The target is a YlxR domain-containing protein from a Deltaproteobacteria bacterium: MSRRHVPIRSCIVCGTKKEKEALLRITLKDGRPVLDRERRMGGRGAYLCPRRECLEGLMKRKERLSYALRRSIPSQDIESFAGGLIREWGEEGE

The starting binder is a nanobody, numbered sequentially along its chain: QVQLQESGGGLVQAGGSLRLSCAASGNISKLLYMGWYRQAPGKEREFVAAIILKDITNYADSVKGRFTISRDNAKNTVYLQMNSLKPEDTAVYYCASELTDYWGQGTQVTVSS

Predicted structure:
């Protein structure tokens, strides 16, 4: 009765398919990757598992983010973005 | 090797409130994702809410504005505050660490009209 169709997305690093609400949404703001924490930002989105392996994997496979967002993003900006997420994760665990 | 134990379920009248708890134990150094799912009789398990990293919260549309997920890291516990409950919220509620494939055994929530 109240069941709604929930869109499925693939993680850009590991390829796992999940409800998009279970994944982190990444988009561009002023040409830089940002985490869409409230899921209210427009534009194309890329999706990432909230797993340490996928956060670290993004650092290793930076081209995946550019492909998903259809925009050439400097490696430095991807490194800064992914590094920030990894640090935030570490602060929560320590 | 994470163990998840739900509590706080029960019988409540429509319009009432319940607070579910999910206590995590075992190898729990840091869980990036804690979620709540529910399964009503004859239906598939469905996503309800999740808390990701420090403070990112996501909700199913059917519970937005009524349910609030929160976390107490000192107790390794995640909460689901359920307000304005409706009969269609009746289900077994499961806590999950989705990316570690760990589930609790579930707690029954029954909302009478």
């Amino acid at each position: 009765m109240s069941r709604r169709h929930v869109p499925i997305r693939s993680c850009i690093v590991c390829g796992t398919k999940k409800e998009k609400e279970a994944l982190l949404r990444i988009t561009l703001k002023d040409g830089r990757p940002v985490l869409d924490r409230e899921r209210r930002m427009g534009g194309r989105g890329a999706y990432l598992c909230p797993r340490r392996e996928c956060l670290e994997g993004l650092m290793k496979r930076k081209e995946r983010l550019s492909y998903a967002l259809r925009r050439s993003i400097p490696s430095q900006d991807i490194e800064s973005f992914a590094g920030g997420l990894i640090r935030e994760w570490g602060e929560e665990g320590e | 090797q994470v163990q998840l134990q739900e509590s706080g379920g029960g019988l409540v009248q429509a319009g009432g409130s319940l607070r579910l708890s999910c206590a995590a134990s075992g190898n729990i150094s840091k869980l990036l994702y804690m979620g709540w799912y529910r399964q009503a009789p004859g239906k598939e398990r469905e996503f309800v809410a999740a808390i990701i990293l420090k403070d990112i919260t996501n909700y199913a549309d059917s519970v937005k504005g009524r349910f609030t997920i929160s976390r107490d890291n000192a107790k390794n516990t995640v909460y689901l505050q359920m307000n304005s409950l409706k009969p269609e919220d009746t289900a077994v509620y499961y806590c999950a660490s989705e990316l570690t494939d760990y589930w609790g055994q579930g707690t029954q929530v029954t909302v009478s009209s």

All structures and changes in binding described here are computed, not measured.

Step 1 changes Tyr33 to Val in the binder's CDR1, where the tyrosine rests against target Ala22 and Pro50. Predicted affinity decreases sharply. No reliable binding arrangement emerges, perhaps because the short, branched valine cannot cover the surface that the ring does.

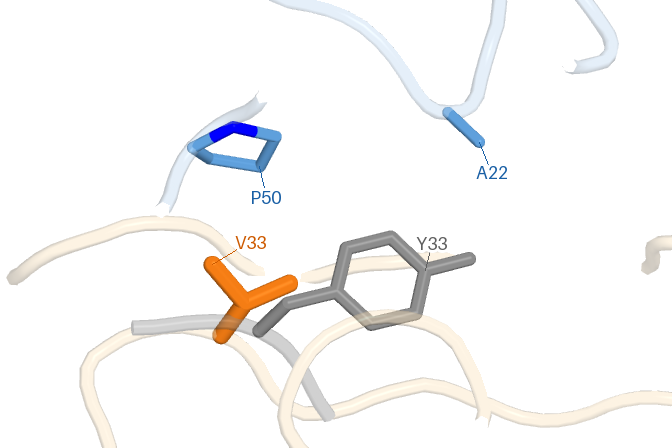
Tyr33 to Val beside target Ala22 and Pro50, with the old side chain gray, the new one orange and target residues blue. Throughout, dashed lines are the polar contacts of just the one model drawn; the text goes by what most predictions agree on, which may be fewer bonds.

Step 2 changes the same ring over target Ala22 and Pro50, this time Tyr33 to Arg. Predicted binding is much weaker. The complex is again uncertain, and a flexible, charged side chain probably suits this nonpolar patch poorly.

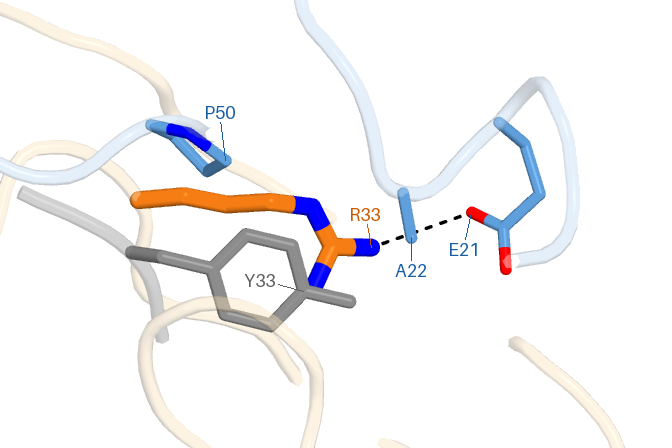
Tyr33 to Arg, with target Glu21, Ala22 and Pro50.

Step 3 edits Leu31 to Arg at a CDR1 position with no lasting target contact. Predicted affinity is essentially unchanged, and the edit is not kept. The arginine only grazes target Trp89, apparently adding little.

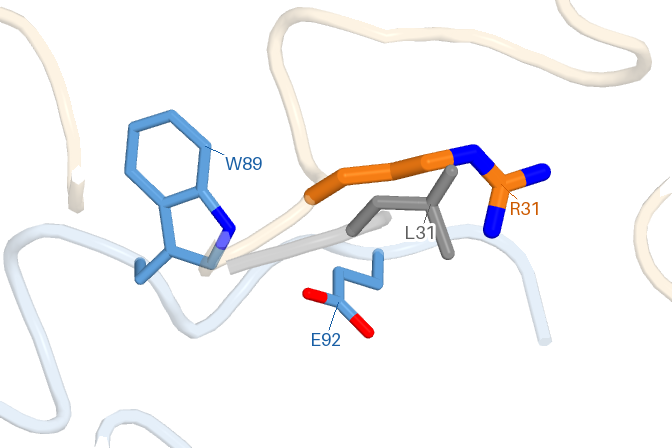
Leu31 to Arg, with target Trp89 and Glu92.

Step 4 changes Lys54 to Pro in CDR2, where the lysine lies against target Glu92. The edit is computed to be highly unfavorable. The binder cannot be placed reliably; proline removes a positive charge near acidic residues and may also distort the loop.

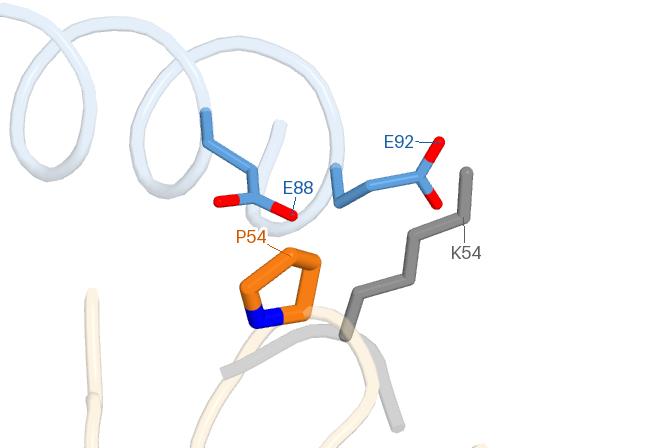
Lys54 to Pro, with target Glu88 and Glu92.

Step 5 edits Tyr33 to Phe at the contact with target Ala22 and Pro50. Predicted affinity increases, and this design becomes the baseline. Phenylalanine keeps both contacts, although binder Lys30 eases away from target Trp89 and binder Leu53 from target Glu88. The patch seems to favor an aromatic ring without a hydroxyl, a group that is costly to bury unpaired.

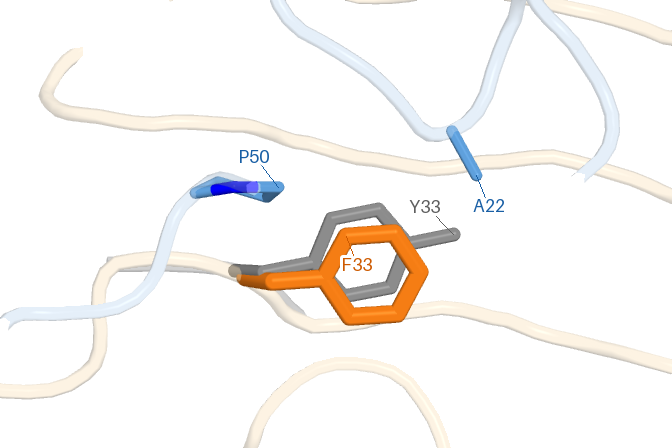
Tyr33 to Phe, with target Ala22 and Pro50.

Step 6 changes Asp101 to Leu in CDR3, where the aspartate forms a salt bridge with target Arg51. Predicted binding is about the same, so the baseline stands. Leucine finds no steady partner, and binder Glu98 comes near the like-charged target Glu53. The bridge appears dispensable.

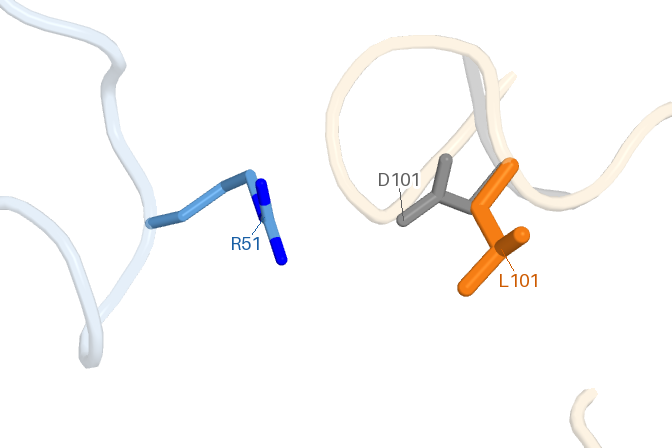
Asp101 to Leu, with target Arg51.

Step 7 combines Leu31 to Arg, Thr57 to Leu in CDR2 and Leu99 to Lys in CDR3. Of the old residues, only Leu99 steadily touches the target, at Lys18, Ala22, Cys49 and Pro50. Predicted binding is stronger, and all three edits enter the baseline. The binder shifts: Lys99 forms a salt bridge with target Glu92, Arg31 brushes target Trp89, Glu92 and Gly93, and Leu57 has no regular partner. Framework Phe47 gains a backbone hydrogen bond to target Glu19, while binder Thr100 loses its hydrogen bond to target Lys18. Better charge matching is plausible, but no single edit can be credited.

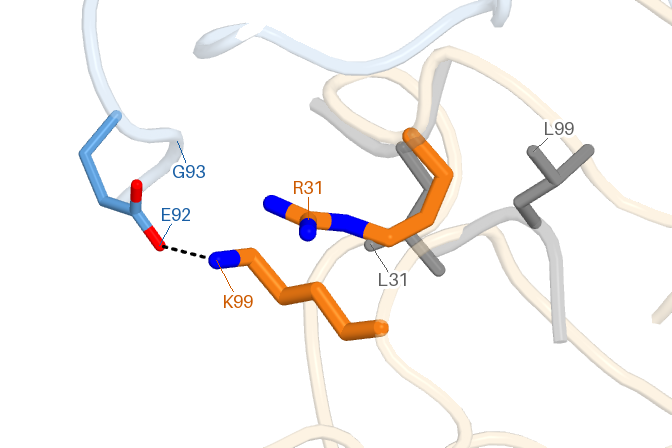
Leu99 to Lys and Leu31 to Arg near target Glu92 and Gly93, with the old binder laid onto the new pose.

Step 8 changes Phe33 to Lys, replacing the ring on target Ala22 and Pro50. Predicted affinity is far lower. As with valine and arginine, no dependable complex is modelled, which supports a need for an aromatic side chain here.

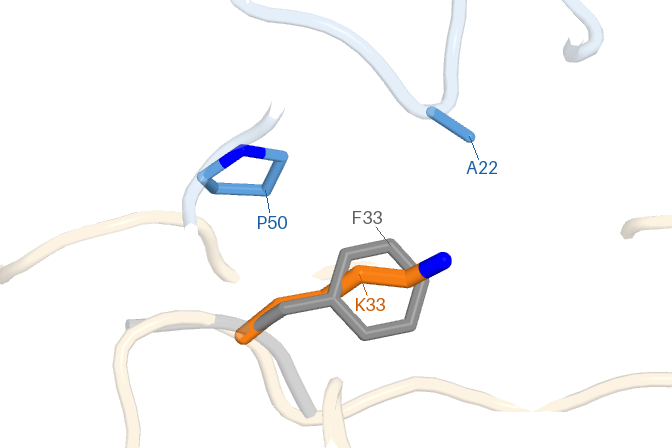
Phe33 to Lys, with target Ala22 and Pro50.

Step 9 edits Arg31 to Ile, where the arginine lightly touches target Trp89, Glu92 and Gly93. Predicted affinity decreases. Isoleucine only skims Trp89, binder Leu32 leaves target Leu55, and the bridge from binder Lys99 to Glu92 disappears. Although neutral in step 3, arginine may help hold the shifted binder beside the target's acidic tail.

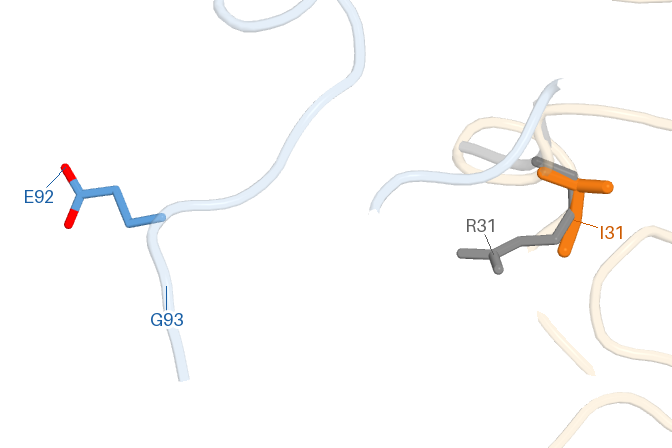
Arg31 to Ile, with target Glu92 and Gly93.

Step 10 changes Leu32 to Trp in CDR1, where the leucine nestles among target Pro50, Arg51, Leu55 and Trp89. This is computed to be unfavorable. Tryptophan keeps those contacts and adds target Arg52, but binder Lys99 loses its salt bridge. The extra bulk may push the binder out of position.

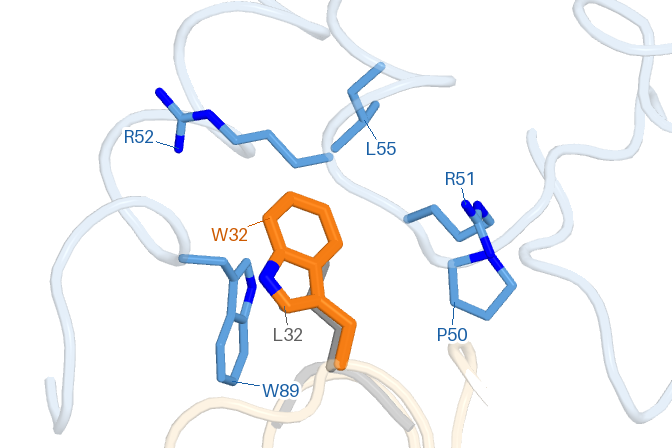
Leu32 to Trp, with target Pro50, Arg51, Arg52, Leu55 and Trp89.

Step 11 combines Arg31 to Phe, Met34 to Ile in CDR1 and Leu57 to Thr. Arg31 grazes target Trp89, Glu92 and Gly93; the others make no consistent contact. Predicted binding is weaker. None of the new residues steadily engages the target. Binder Glu98 gains a backbone hydrogen bond to target Arg51, but the Leu32 and Lys99 losses of step 9 recur. That resemblance points to the missing arginine without isolating it.

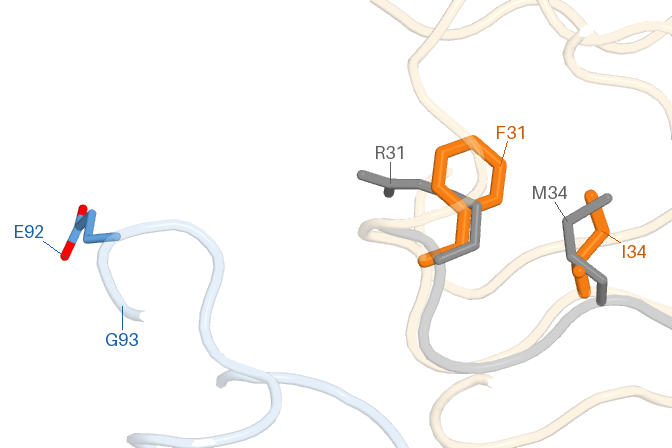
Arg31 to Phe and Met34 to Ile, with target Glu92 and Gly93.

Step 12 edits Glu98 to Asp in CDR3, where the glutamate leans on target Arg51. Predicted affinity is lower. Aspartate only just reaches target Pro50 and Arg51, and its neighbor Lys99 loses the bridge to target Glu92. Since the charge is unchanged, length probably matters.

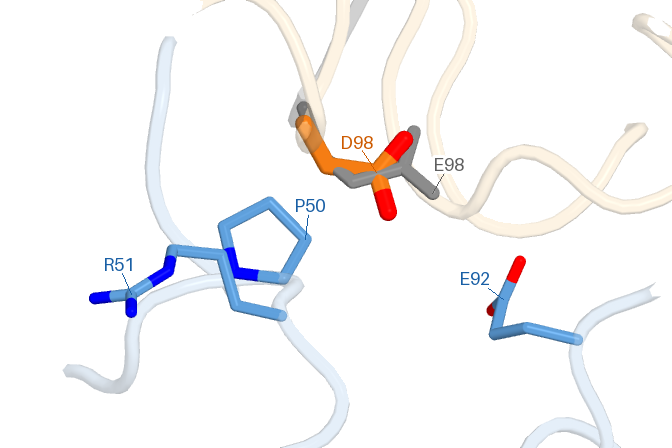
Glu98 to Asp, with target Pro50, Arg51 and Glu92.

Step 13 changes Lys30 to Arg in CDR1, where the lysine makes glancing contact with target Trp89, Gly93 and Glu94. The edit is computed to be favorable and joins the baseline. Arginine forms hydrogen bonds to the backbone of target Glu88 and Glu91. Its broad guanidinium group can likely span carbonyls at the helix end better than lysine's single amine.

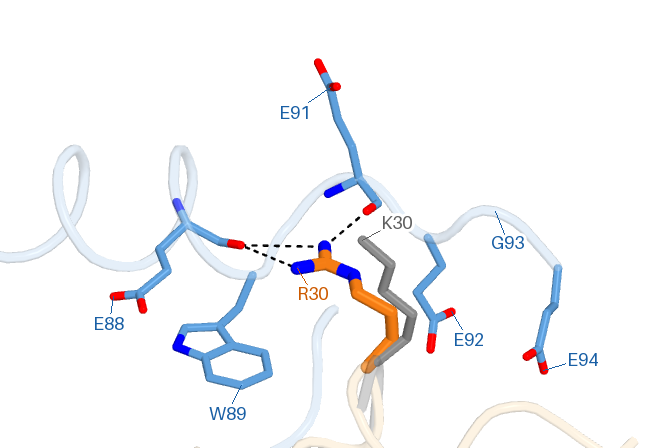
Lys30 to Arg, with target Glu88, Trp89 and Glu91 through Glu94.

Step 14 combines Leu32 to Ala, Tyr59 to His in CDR2 and Lys99 to Arg. Leu32 sits against target Pro50, Arg51, Leu55 and Trp89, Tyr59 brushes target Glu21, and Lys99 pairs with target Glu92. Predicted affinity decreases greatly. Alanine retains only Pro50 and Trp89, histidine still brushes Glu21, and Arg99 has no stable partner. Binder Arg30 also loses its bond to target Glu91. Reduced packing and the lost bridge may both contribute.

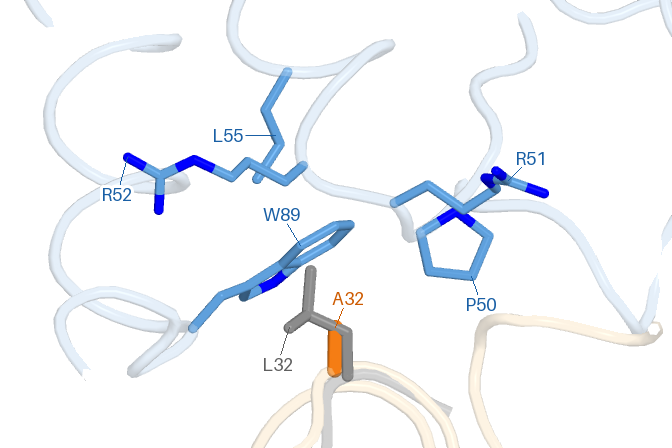
Leu32 to Ala, with target Pro50, Arg51, Arg52, Leu55 and Trp89.

Step 15 edits Leu53 to Phe in CDR2, where the leucine contacts target Leu24 and Trp89. Predicted binding is far weaker. The ring keeps Leu24 but trades Trp89 for target Leu35, Leu85 and Glu88. Binder Arg30 swaps its bond to target Glu91 for a backbone bond to Trp89, binder Lys54 leaves Trp89, and the Lys99 bridge breaks. Accommodating the ring seems to disturb the surrounding interactions.

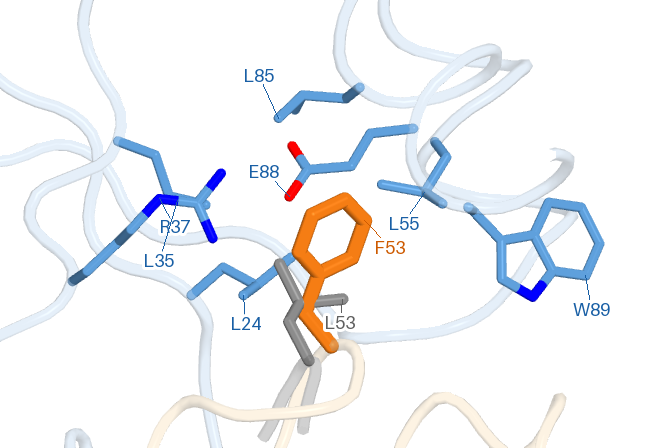
Leu53 to Phe, with target residues including Leu24, Leu35, Leu85, Glu88 and Trp89.

Step 16 combines Ser29 to Asp in CDR1, Arg30 to Lys and Leu53 to Ile. Ser29 skims target Trp89, Arg30 bonds to the target backbone at Glu88 and Glu91, and Leu53 meets target Leu24 and Trp89. The set is computed to be strongly unfavorable. Asp29 has no lasting contact, Lys30 rests on target Gly93, Ile53 keeps only Leu24, and binder Lys99 loses its bridge. Added negative charge near the acidic tail may compound the lost bonds and packing, though the effects cannot be separated.

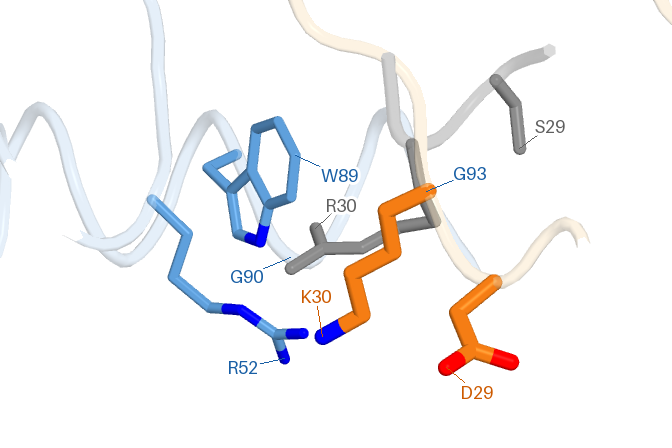
Arg30 to Lys and Ser29 to Asp near target Arg52, Trp89, Gly90 and Gly93, with the old binder laid onto the new pose.

The best design is the baseline from step 13, whose predicted affinity is much higher than that of the starting binder. It carries Lys30 to Arg, Leu31 to Arg, Tyr33 to Phe, Thr57 to Leu and Leu99 to Lys: QVQLQESGGGLVQAGGSLRLSCAASGNISRRLFMGWYRQAPGKEREFVAAIILKDILNYADSVKGRFTISRDNAKNTVYLQMNSLKPEDTAVYYCASEKTDYWGQGTQVTVSS

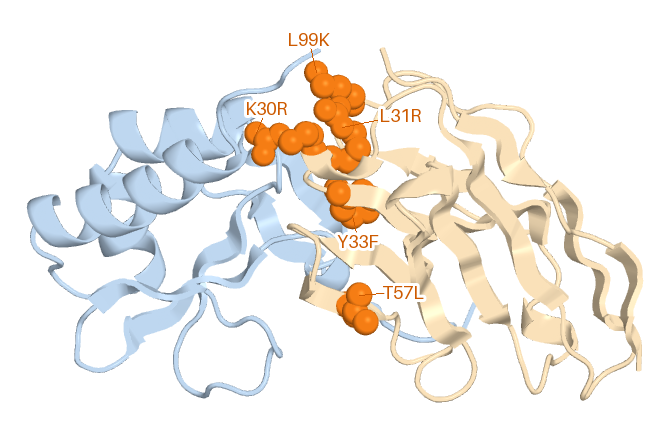
The final complex, with the target pale blue, the binder pale orange and side chains that differ from the start as orange spheres.

Against this target, the predictions favor a closely fitted nonpolar center: binder Phe33 on target Ala22 and Pro50, binder Leu32 among target Pro50, Arg51, Leu55 and Trp89, and binder Leu53 against target Leu24 and Trp89. They also favor basic binder residues facing the target's acidic C-terminal region. In the final model, Arg30 bonds to the target backbone, while salt bridges join Arg31 to target Glu92 and Glu94, Lys54 to target Glu88, and Lys99 to target Glu92. Binder Phe47, Ile52, Asp55, Ile56 and Asn58 also contact the target but remain untested.

The predictions disfavor the nonaromatic residues tried at binder position 33, bulky rings at 32 or 53, proline at 54, a shorter acid at 98, and giving up arginine at 30 or 31. Extra contacts do not raise predicted affinity here when they come at the cost of the Lys99 salt bridge.